# Reshaping a Minibinder for an ADP-Ribosylation Factor

The target is an ADP-ribosylation factor from the fungal family Mycenaceae, a relative of the small GTPases that help control membrane traffic.

Target sequence: MGSNISSVAATAADRVVGSVLPKSFEIVMIGLDNAGKTSLVNRFKRRELPSGVLPATTTTIGSTIETIPFGRHSVTIRELGGADKIRPLWRRFFWNGHGFIFAVDASAPERFAEAKEELGLMWAEISEEHPILILANRMDLAGAAELHRISEALGVEELRVAKRRTVDIKAISAMTGEGTDEVLEWFVENISHQLIVEHNEAKTHVIQAW

Starting minibinder: DLPEKFRRFARRFGVPYNPKSYYVFVIFYRRAKRFFRGDPDFTFDSFLDLMSGYQDVFEEYVRQQ

Structure prediction before any mutation:
Amino acid sequence: MGSNISSVAATAADRVVGSVLPKSFEIVMIGLDNAGKTSLVNRFKRRELPSGVLPATTTTIGSTIETIPFGRHSVTIRELGGADKIRPLWRRFFWNGHGFIFAVDASAPERFAEAKEELGLMWAEISEEHPILILANRMDLAGAAELHRISEALGVEELRVAKRRTVDIKAISAMTGEGTDEVLEWFVENISHQLIVEHNEAKTHVIQAW
Amino acid sequence: DLPEKFRRFARRFGVPYNPKSYYVFVIFYRRAKRFFRGDPDFTFDSFLDLMSGYQDVFEEYVRQQ
Repeated sequence: MGSNISSVAATAADRVVGSVLPKSFEIVMIGLDNAGKTSLVNRFKRRELPSGVLPATTTTIGSTIETIPFGRHSVTIRELGGADKIRPLWRRFFWNGHGFIFAVDASAPERFAEAKEELGLMWAEISEEHPILILANRMDLAGAAELHRISEALGVEELRVAKRRTVDIKAISAMTGEGTDEVLEWFVENISHQLIVEHNEAKTHVIQAW
Repeated sequence: DLPEKFRRFARRFGVPYNPKSYYVFVIFYRRAKRFFRGDPDFTFDSFLDLMSGYQDVFEEYVRQQ
């Protein structure tokens, strides 16, 4: 009885996942001011554009939202401003995120200590089930630090070991577009189970109420 | 109870009272409750205020379901 019911439920879930997999999820992007977050959002929106074609940007005050198609998904990226007076407000935007980006300017090693401190605060505020991706942006610049040095400076491996949370660091360039599809694919892969469970629970509430 | 909370939410934001919108409401409300677990300032009223900044996201999520 139970195993036959489980097999039928598993088959139905496979069909639901294939046809009604939750399409929308939100990635919250934070990082210090001038980490190139807005350029990254612009590149995610315009992945087809050649290297160097992105529009100039200005400092983001507060937050902005962009919705980007990626395969069968609708990915909402919420960019939060990185000025130090705005950072205390970041917490109000974390509750809806399924995944989180912490952007760092690879060409600004003088700010890595400050970035480490802010990453630690973000880490403490986000539930363990939510994946976090650190993006080392501006890797195309001559002064960019090597990825392993950025990882060391930010203490990424210590964070990975300290909690059983999915975390990684990746090199990216908003200007060249290198790494962008890999980032979106990484989030789809690492949040898909969470989305399935969340939506199945909500369907149960609908059935009970309607 | 959740259906009554949804009635208040739907009235506040002009959301159609139907199963699809309720489905998304449950998702958003449960995310907020989990995130603000143990926060004494979190109430349903504060959730409504929070959602003022997320109405477009909510509506898009409904459209994608």

The site joins two surfaces of the target. One is the helix near its C-terminus, with His199, Ala202 and Val206, followed by Trp210 in a loop. The other centers on Trp95, in a loop beside the helix that carries Arg91 and Phe94. In the starting design, helix 2 of the binder spanned both. Its Tyr22 and Tyr23 lay against the C-terminal helix, while Phe28, Phe35 and Phe36 gathered around Trp95. Binder Arg30, Arg31 and Arg34 paired with target Glu201, Glu198 and Glu129. Helix 3 added Leu50, Met51 and Tyr54 near Trp95.

The structures and the changes in binding described here were all computed; none was measured. Each step was compared with the best design so far, and its mutations were kept only if the new version ranked higher.

## Step 1: N18D/F35H/E60Q

Three binder residues changed together: Asn18 in a loop to Asp, Phe35 in helix 2 to His, and Glu60 in helix 3 to Gln. The triple mutant was predicted to bind better than the starting design, and all three mutations were carried forward. Phe35 had packed on target Arg91, Phe94 and Trp95. His35 stayed against Phe94 and Trp95, and its side chain hydrogen-bonded to the backbone of Arg91. Gln60 gained a hydrogen bond to target Thr67, where Glu60 had only brushed Ser24. Residue 18 remained at the fringe of Trp210. The added polar contacts may have helped, but the three effects cannot be separated.

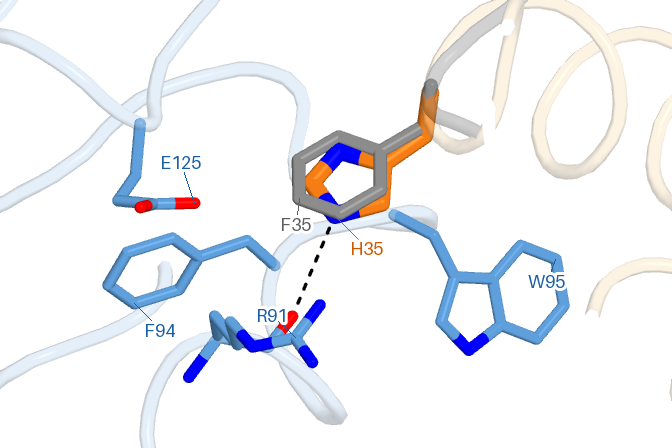
F35H in close-up, with the old side chain gray, the new one orange and target residues Arg91, Phe94, Trp95 and Glu125 blue. Dashes in these pictures mark polar contacts in a single prediction; the text counts only contacts that most of the models share.

## Step 2: R34E/H35E/D39E

Glu replaced Arg34 and His35 in helix 2 and Asp39 in the loop after it. The variant was predicted to bind far more weakly, so the best design so far stood. Arg34 had formed a salt bridge with target Glu129, His35 had contacted Arg91, Phe94 and Trp95, and Asp39 had sat loosely near Arg91. The model could not place the new version on the target with confidence. Putting a negative charge at position 34, facing Glu129, probably hurt, though the blame cannot be assigned to one mutation.

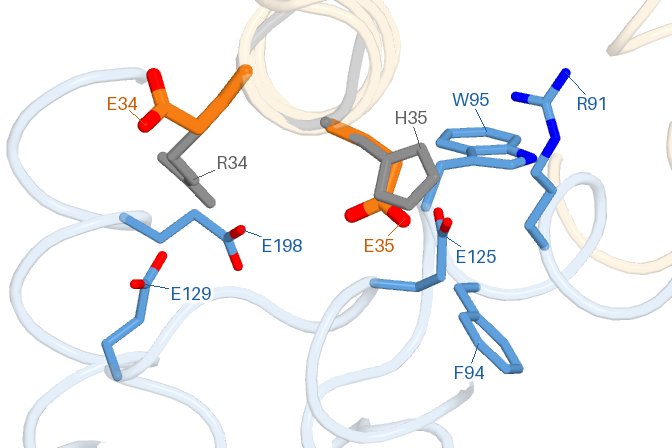
H35E and R34E laid onto the earlier design's pose, near target Arg91, Phe94, Trp95, Glu125, Glu129 and Glu198.

## Step 3: H35Y

Here His35 alone became Tyr. By the model, this version was much less likely to bind, and His35 was retained. The histidine had packed on target Phe94 and Trp95 and hydrogen-bonded to the backbone of Arg91; no reliable set of contacts was predicted for the tyrosine. Tyr is also aromatic and polar, so neither property alone accounts for the result. Its greater size may have been a poor fit for this spot.

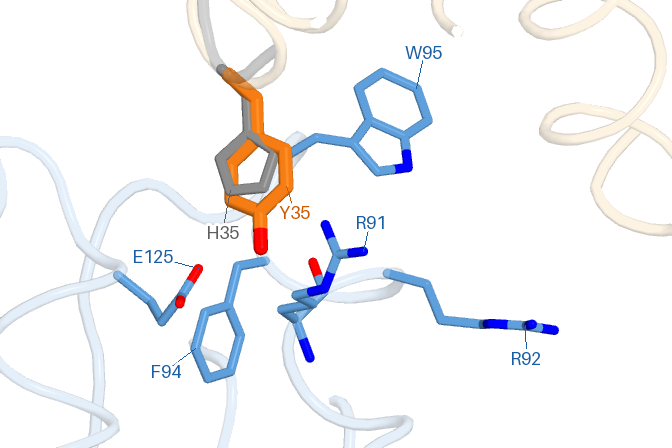
H35Y laid onto the earlier design's pose, with target Arg91, Arg92, Phe94, Trp95 and Glu125.

## Step 4: Y61V

Tyr61, in helix 3, was shortened to Val. The mutant underperformed the best design so far in silico by a wide margin and was dropped. Tyr61 had rested on target Ser24, in a strand. Val is smaller and has neither a ring nor a hydroxyl, so it probably covered less of this surface, but its position on the target was too uncertain to check.

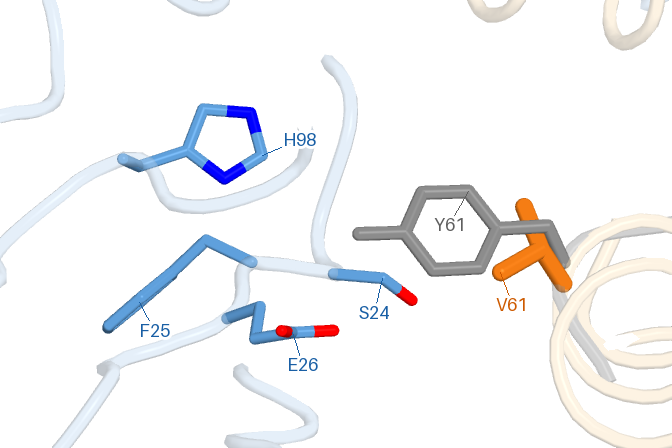
Y61V laid onto the earlier design's pose, with target Ser24, Phe25, Glu26 and His98.

## Step 5: K20N/F28M/Y54M

This step changed Lys20 and Phe28 in helix 2 to Asn and Met, and Tyr54 in helix 3 to Met. The combination was predicted to bind far worse, leaving the best design so far in place. Lys20 had packed on target Val16 and Phe28 on Trp95 and Asn96. Tyr54 had touched Arg78, Trp95 and Asn96 and hydrogen-bonded to Trp95. Two aromatic side chains were lost around Trp95, a plausible cause, but the prediction gave no dependable new interface and the mutations were not tested apart.

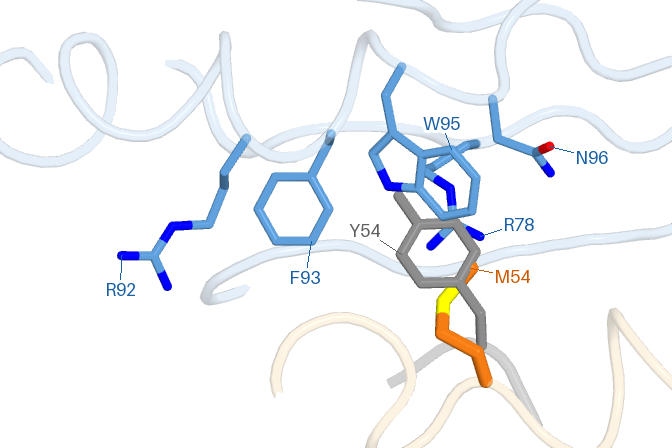
Y54M laid onto the earlier design's pose, with target Arg78, Arg92, Phe93, Trp95 and Asn96.

## Step 6: H35V

Position 35 was changed again, this time from His to Val. Predicted binding fell sharply, and the histidine stayed. Val is nonpolar and lacks a ring, so it could supply neither the side-chain hydrogen bond to the backbone of target Arg91 nor aromatic packing on Phe94 and Trp95. That loss is a reasonable explanation, although the variant's own placement was not predicted confidently.

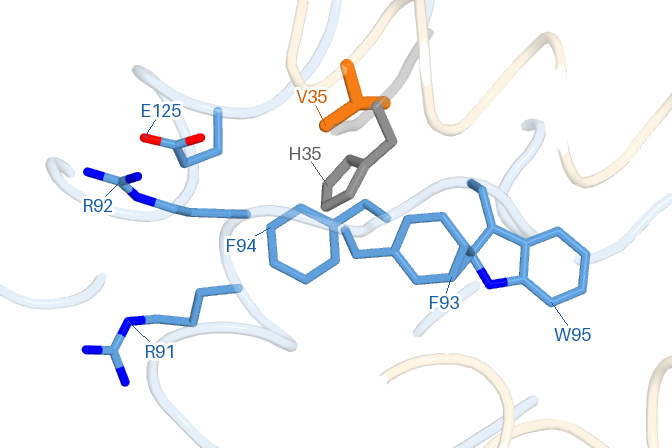
H35V, with target Arg91, Arg92, Phe93, Phe94, Trp95 and Glu125.

## Step 7: F47R

Phe47, in helix 3, became Arg. The mutant was much less likely to bind, by the model, and was not kept. Phe47 had merely grazed target Trp95, and Arg47 found no lasting partner. Other binder contacts disappeared too: His35 lost its bond to Arg91, Leu50 its packing on Trp95, and Tyr54 its hydrogen bond to Trp95. Such slight direct contact does not explain so large a drop. Perhaps the nonpolar ring mattered more within the binder than at the interface.

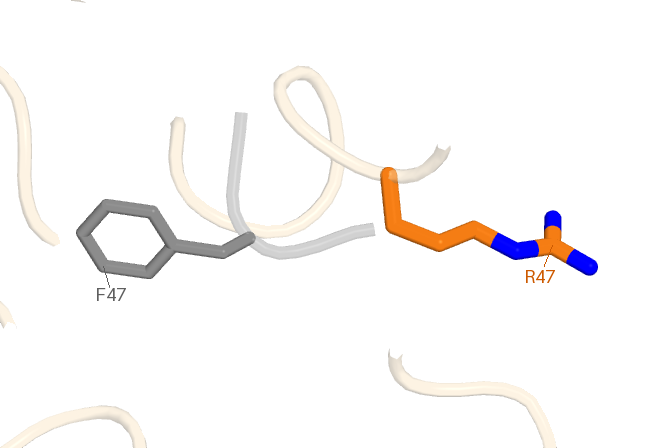
F47R, with the old binder laid onto the new pose and no target residue close enough to be drawn.

## Step 8: L2V/F28K/A32R

Leu2 in helix 1 became Val, while Phe28 and Ala32 in helix 2 became Lys and Arg. Against the best design so far, this triple mutant was predicted to bind far more weakly, and it was rejected. Leu2 had packed on target His205; Phe28 and Ala32 had both packed on Trp95, with Phe28 also meeting Asn96. Two positive charges entering a largely nonpolar area beside Trp95 may have been costly. The new contacts could not be assigned confidently, nor the separate effects distinguished.

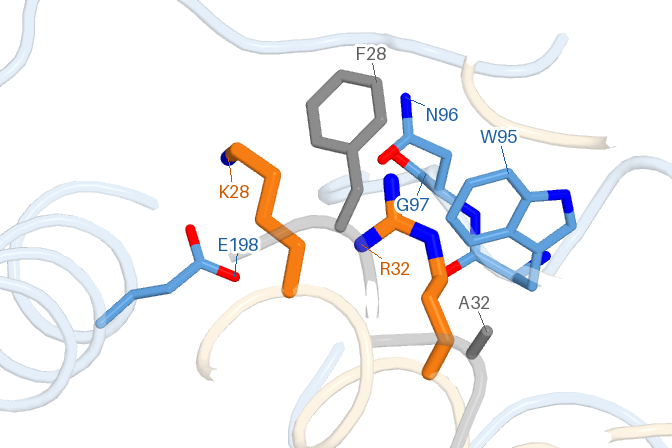
F28K and A32R laid onto the earlier design's pose, with target Trp95, Asn96, Gly97 and Glu198.

## Step 9: P19A

A single mutation turned Pro19, in helix 2, into Ala. It greatly underperformed in silico, so the proline remained. Pro19 had packed on target Trp210. Ala offers less nonpolar surface to that large ring, which may be part of the reason, but with no trustworthy pose for the mutant, the size of the drop is not fully explained.

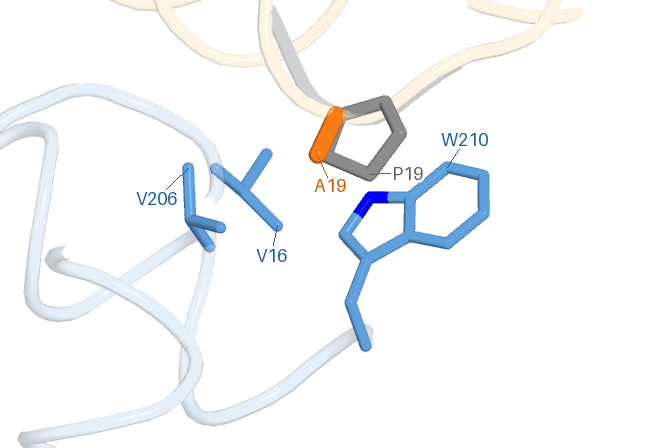
P19A laid onto the earlier design's pose, with target Val16, Val206 and Trp210.

## Step 10: V57L

Val57, in helix 3, was enlarged to Leu. The mutant outperformed the best design so far in silico, and Leu57 was carried forward. Val57 had only skimmed target Glu26, Ile65, Arg78 and Asn96, whereas Leu57 packed on Thr76, in a strand. The longer nonpolar side chain probably reached the surface better. As the only mutation in this step, it can be credited with the predicted gain.

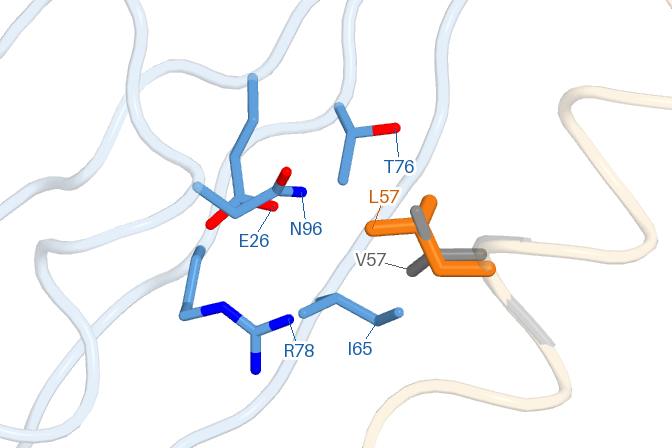
V57L, with target Glu26, Ile65, Thr76, Arg78 and Asn96.

## Step 11: Y61F

Tyr61 was changed to Phe, which keeps the ring but removes the hydroxyl. The prediction was for far weaker binding, and Tyr61 was restored. The hydroxyl therefore seems to matter in the model. Yet the tyrosine's listed contact was packing on target Ser24, not a hydrogen bond, and the mutant had no well-defined placement, so the contacts leave the reason open.

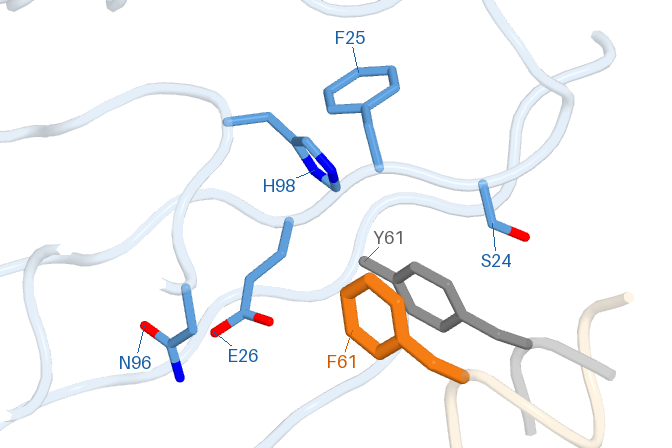
Y61F, with target Ser24, Phe25, Glu26, Asn96 and His98.

## Step 12: Y23A/F28Y/L50F

Two helix 2 residues changed, Tyr23 to Ala and Phe28 to Tyr, along with Leu50 to Phe in helix 3. Together they were predicted to make binding much worse, and none was adopted. Tyr23 had packed on target Val17, His199, Ala202 and Val206 and hydrogen-bonded to His199; Phe28 and Leu50 had packed on Trp95. Ala is too small to replace so broad a contact, a likely contributor. The model settled on no clear interface, however, and the three changes remain entangled.

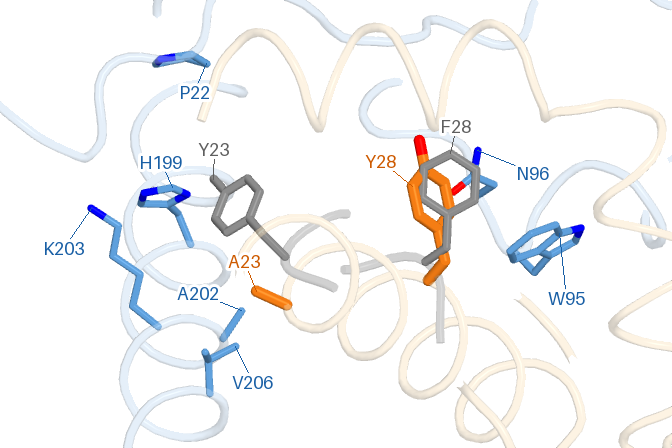
Y23A and F28Y, with target Pro22, Trp95, Asn96, His199, Ala202, Lys203 and Val206.

## Step 13: Y17P/I27L/R30L

Tyr17, in a loop, became Pro, and Ile27 and Arg30, in helix 2, both became Leu. This version was predicted to bind more tightly than the best design so far, and its three mutations were kept. Pro17 gave up most of the packing on target Trp210. Leu27 held Ala202 and also reached Glu198, while Leu30 exchanged a salt bridge with Glu201 for packing against it. Binder Arg31 no longer packed on His98. More nonpolar contact along the C-terminal helix may have outweighed the losses, but the individual contributions are unknown.

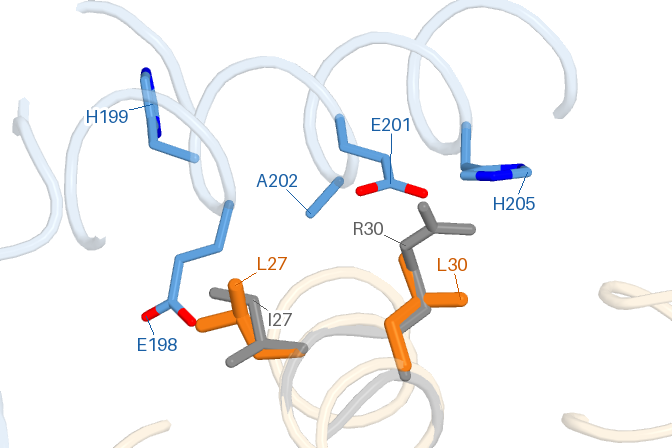
I27L and R30L, with target Glu198, His199, Glu201, Ala202 and His205.

## Step 14: D18V/Y22M/R31H

Asp18 in the loop became Val, and in helix 2 Tyr22 became Met and Arg31 became His. The model rated the variant far less likely to bind, and the best design so far was unchanged. Asp18 had barely met target Trp210. Tyr22 had packed on His205, Val206, Ala209 and Trp210, and Arg31 had joined Glu198 in a salt bridge, with hydrogen bonds to Asn96 and His98. His carries a full positive charge less readily than Arg, so weaker pairing with Glu198 is one possible cause among the three mutations. No new contacts were predicted with confidence.

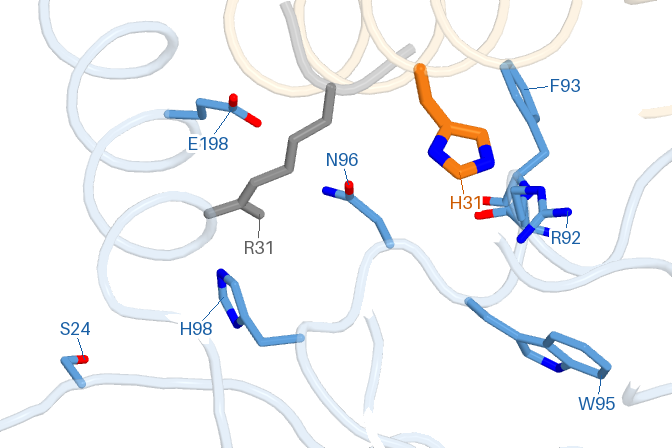
R31H, with target Ser24, Arg92, Phe93, Trp95, Asn96, His98 and Glu198.

## Step 15: L2F/R31Y/Y54M

Leu2 in helix 1 became Phe, Arg31 in helix 2 became Tyr, and Tyr54 in helix 3 became Met. Predicted binding was far worse, and all three mutations were discarded. Leu2 had packed on target His205. Arg31 had paired with Glu198, and Tyr54 had packed on Arg78, Trp95 and Asn96 while hydrogen-bonding to Trp95. Tyr has no positive charge with which to hold Glu198, which may have mattered, but the uncertain pose and the shared changes prevent a firmer conclusion.

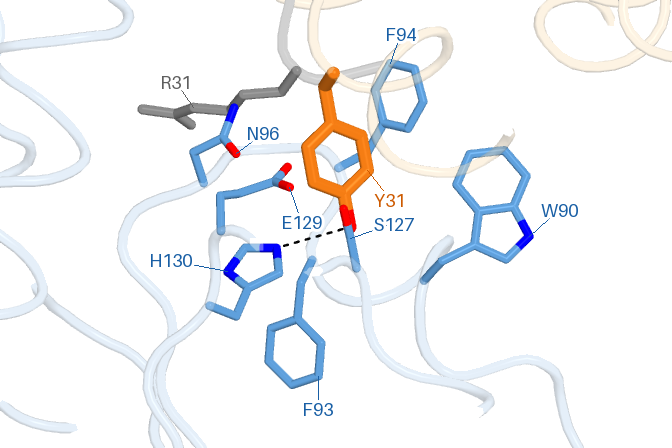
R31Y, with target Trp90, Phe93, Phe94, Asn96, Ser127, Glu129 and His130.

## Step 16: Y23R/L27M/L30E

Three helix 2 residues changed: Tyr23 to Arg, Leu27 to Met and Leu30 to Glu. The combination was predicted to bind much more weakly and was not retained. Tyr23 had packed on target Val17, His199, Ala202 and Val206, with a hydrogen bond to His199. Leu27 had covered Glu198 and Ala202, and Leu30 had lain against Glu201. Glu30 would bring a second negative charge close to Glu201, a likely penalty, though its share cannot be isolated and the mutant's arrangement on the target stayed unclear.

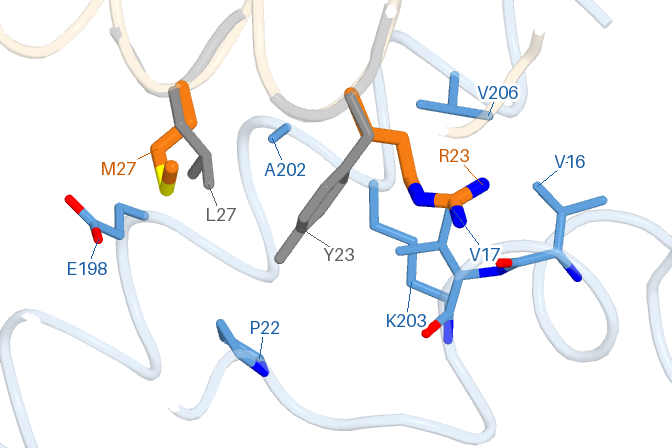
Y23R and L27M laid onto the earlier design's pose, with target Val16, Val17, Pro22, Glu198, Ala202, Lys203 and Val206.

## The final design

The best design overall was the one reached at step 13, combining Y17P, N18D, I27L, R30L, F35H, V57L and E60Q. It was predicted to bind far better than the starting design, with a confidently modelled interface.

Final design: DLPEKFRRFARRFGVPPDPKSYYVFVLFYLRAKRHFRGDPDFTFDSFLDLMSGYQDLFEQYVRQQ

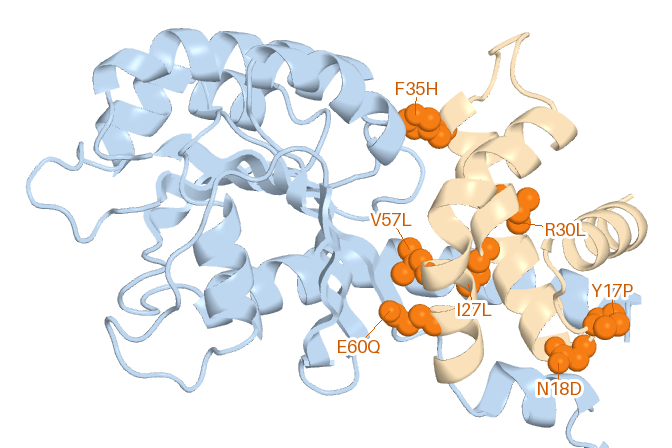
The whole final complex, with the target pale blue, the binder pale orange and the side chains that differ from the start shown as orange spheres.

## What this target wants from a binder

The predictions favor a nonpolar, largely aromatic surround for target Trp95. Binder Phe28, Ala32, Phe36, Leu50, Met51 and Tyr54 supply it in the final design. Replacements at 28, 32, 50 and 54 all appeared in far weaker variants, but always in combination, so each residue's own importance is uncertain. Position 35 gives clearer guidance: with His in place, Tyr or Val alone was predicted to be far worse. Phe had served in the starting design, so His is favored but not proven essential.

Along the C-terminal helix, the model favors Tyr22 and Tyr23 for broad packing, with Leu27 and Leu30 between the charged positions. Arg31 suits target Glu198, and Arg34 suits Glu129 and Glu201. Acidic side chains facing these glutamates are best avoided, although both tests of that idea included other mutations. Leu30 shows that a nonpolar contact can also be accepted beside Glu201.

At the edges, single mutations support keeping Pro19 against target Trp210, Tyr61 with both its ring and hydroxyl near Ser24, and Leu57 against Thr76. Phe47 should also stay, even though it hardly meets the target. Gln60, which hydrogen-bonds to Thr67 and Thr76, looks suitable, but its benefit was never tested alone.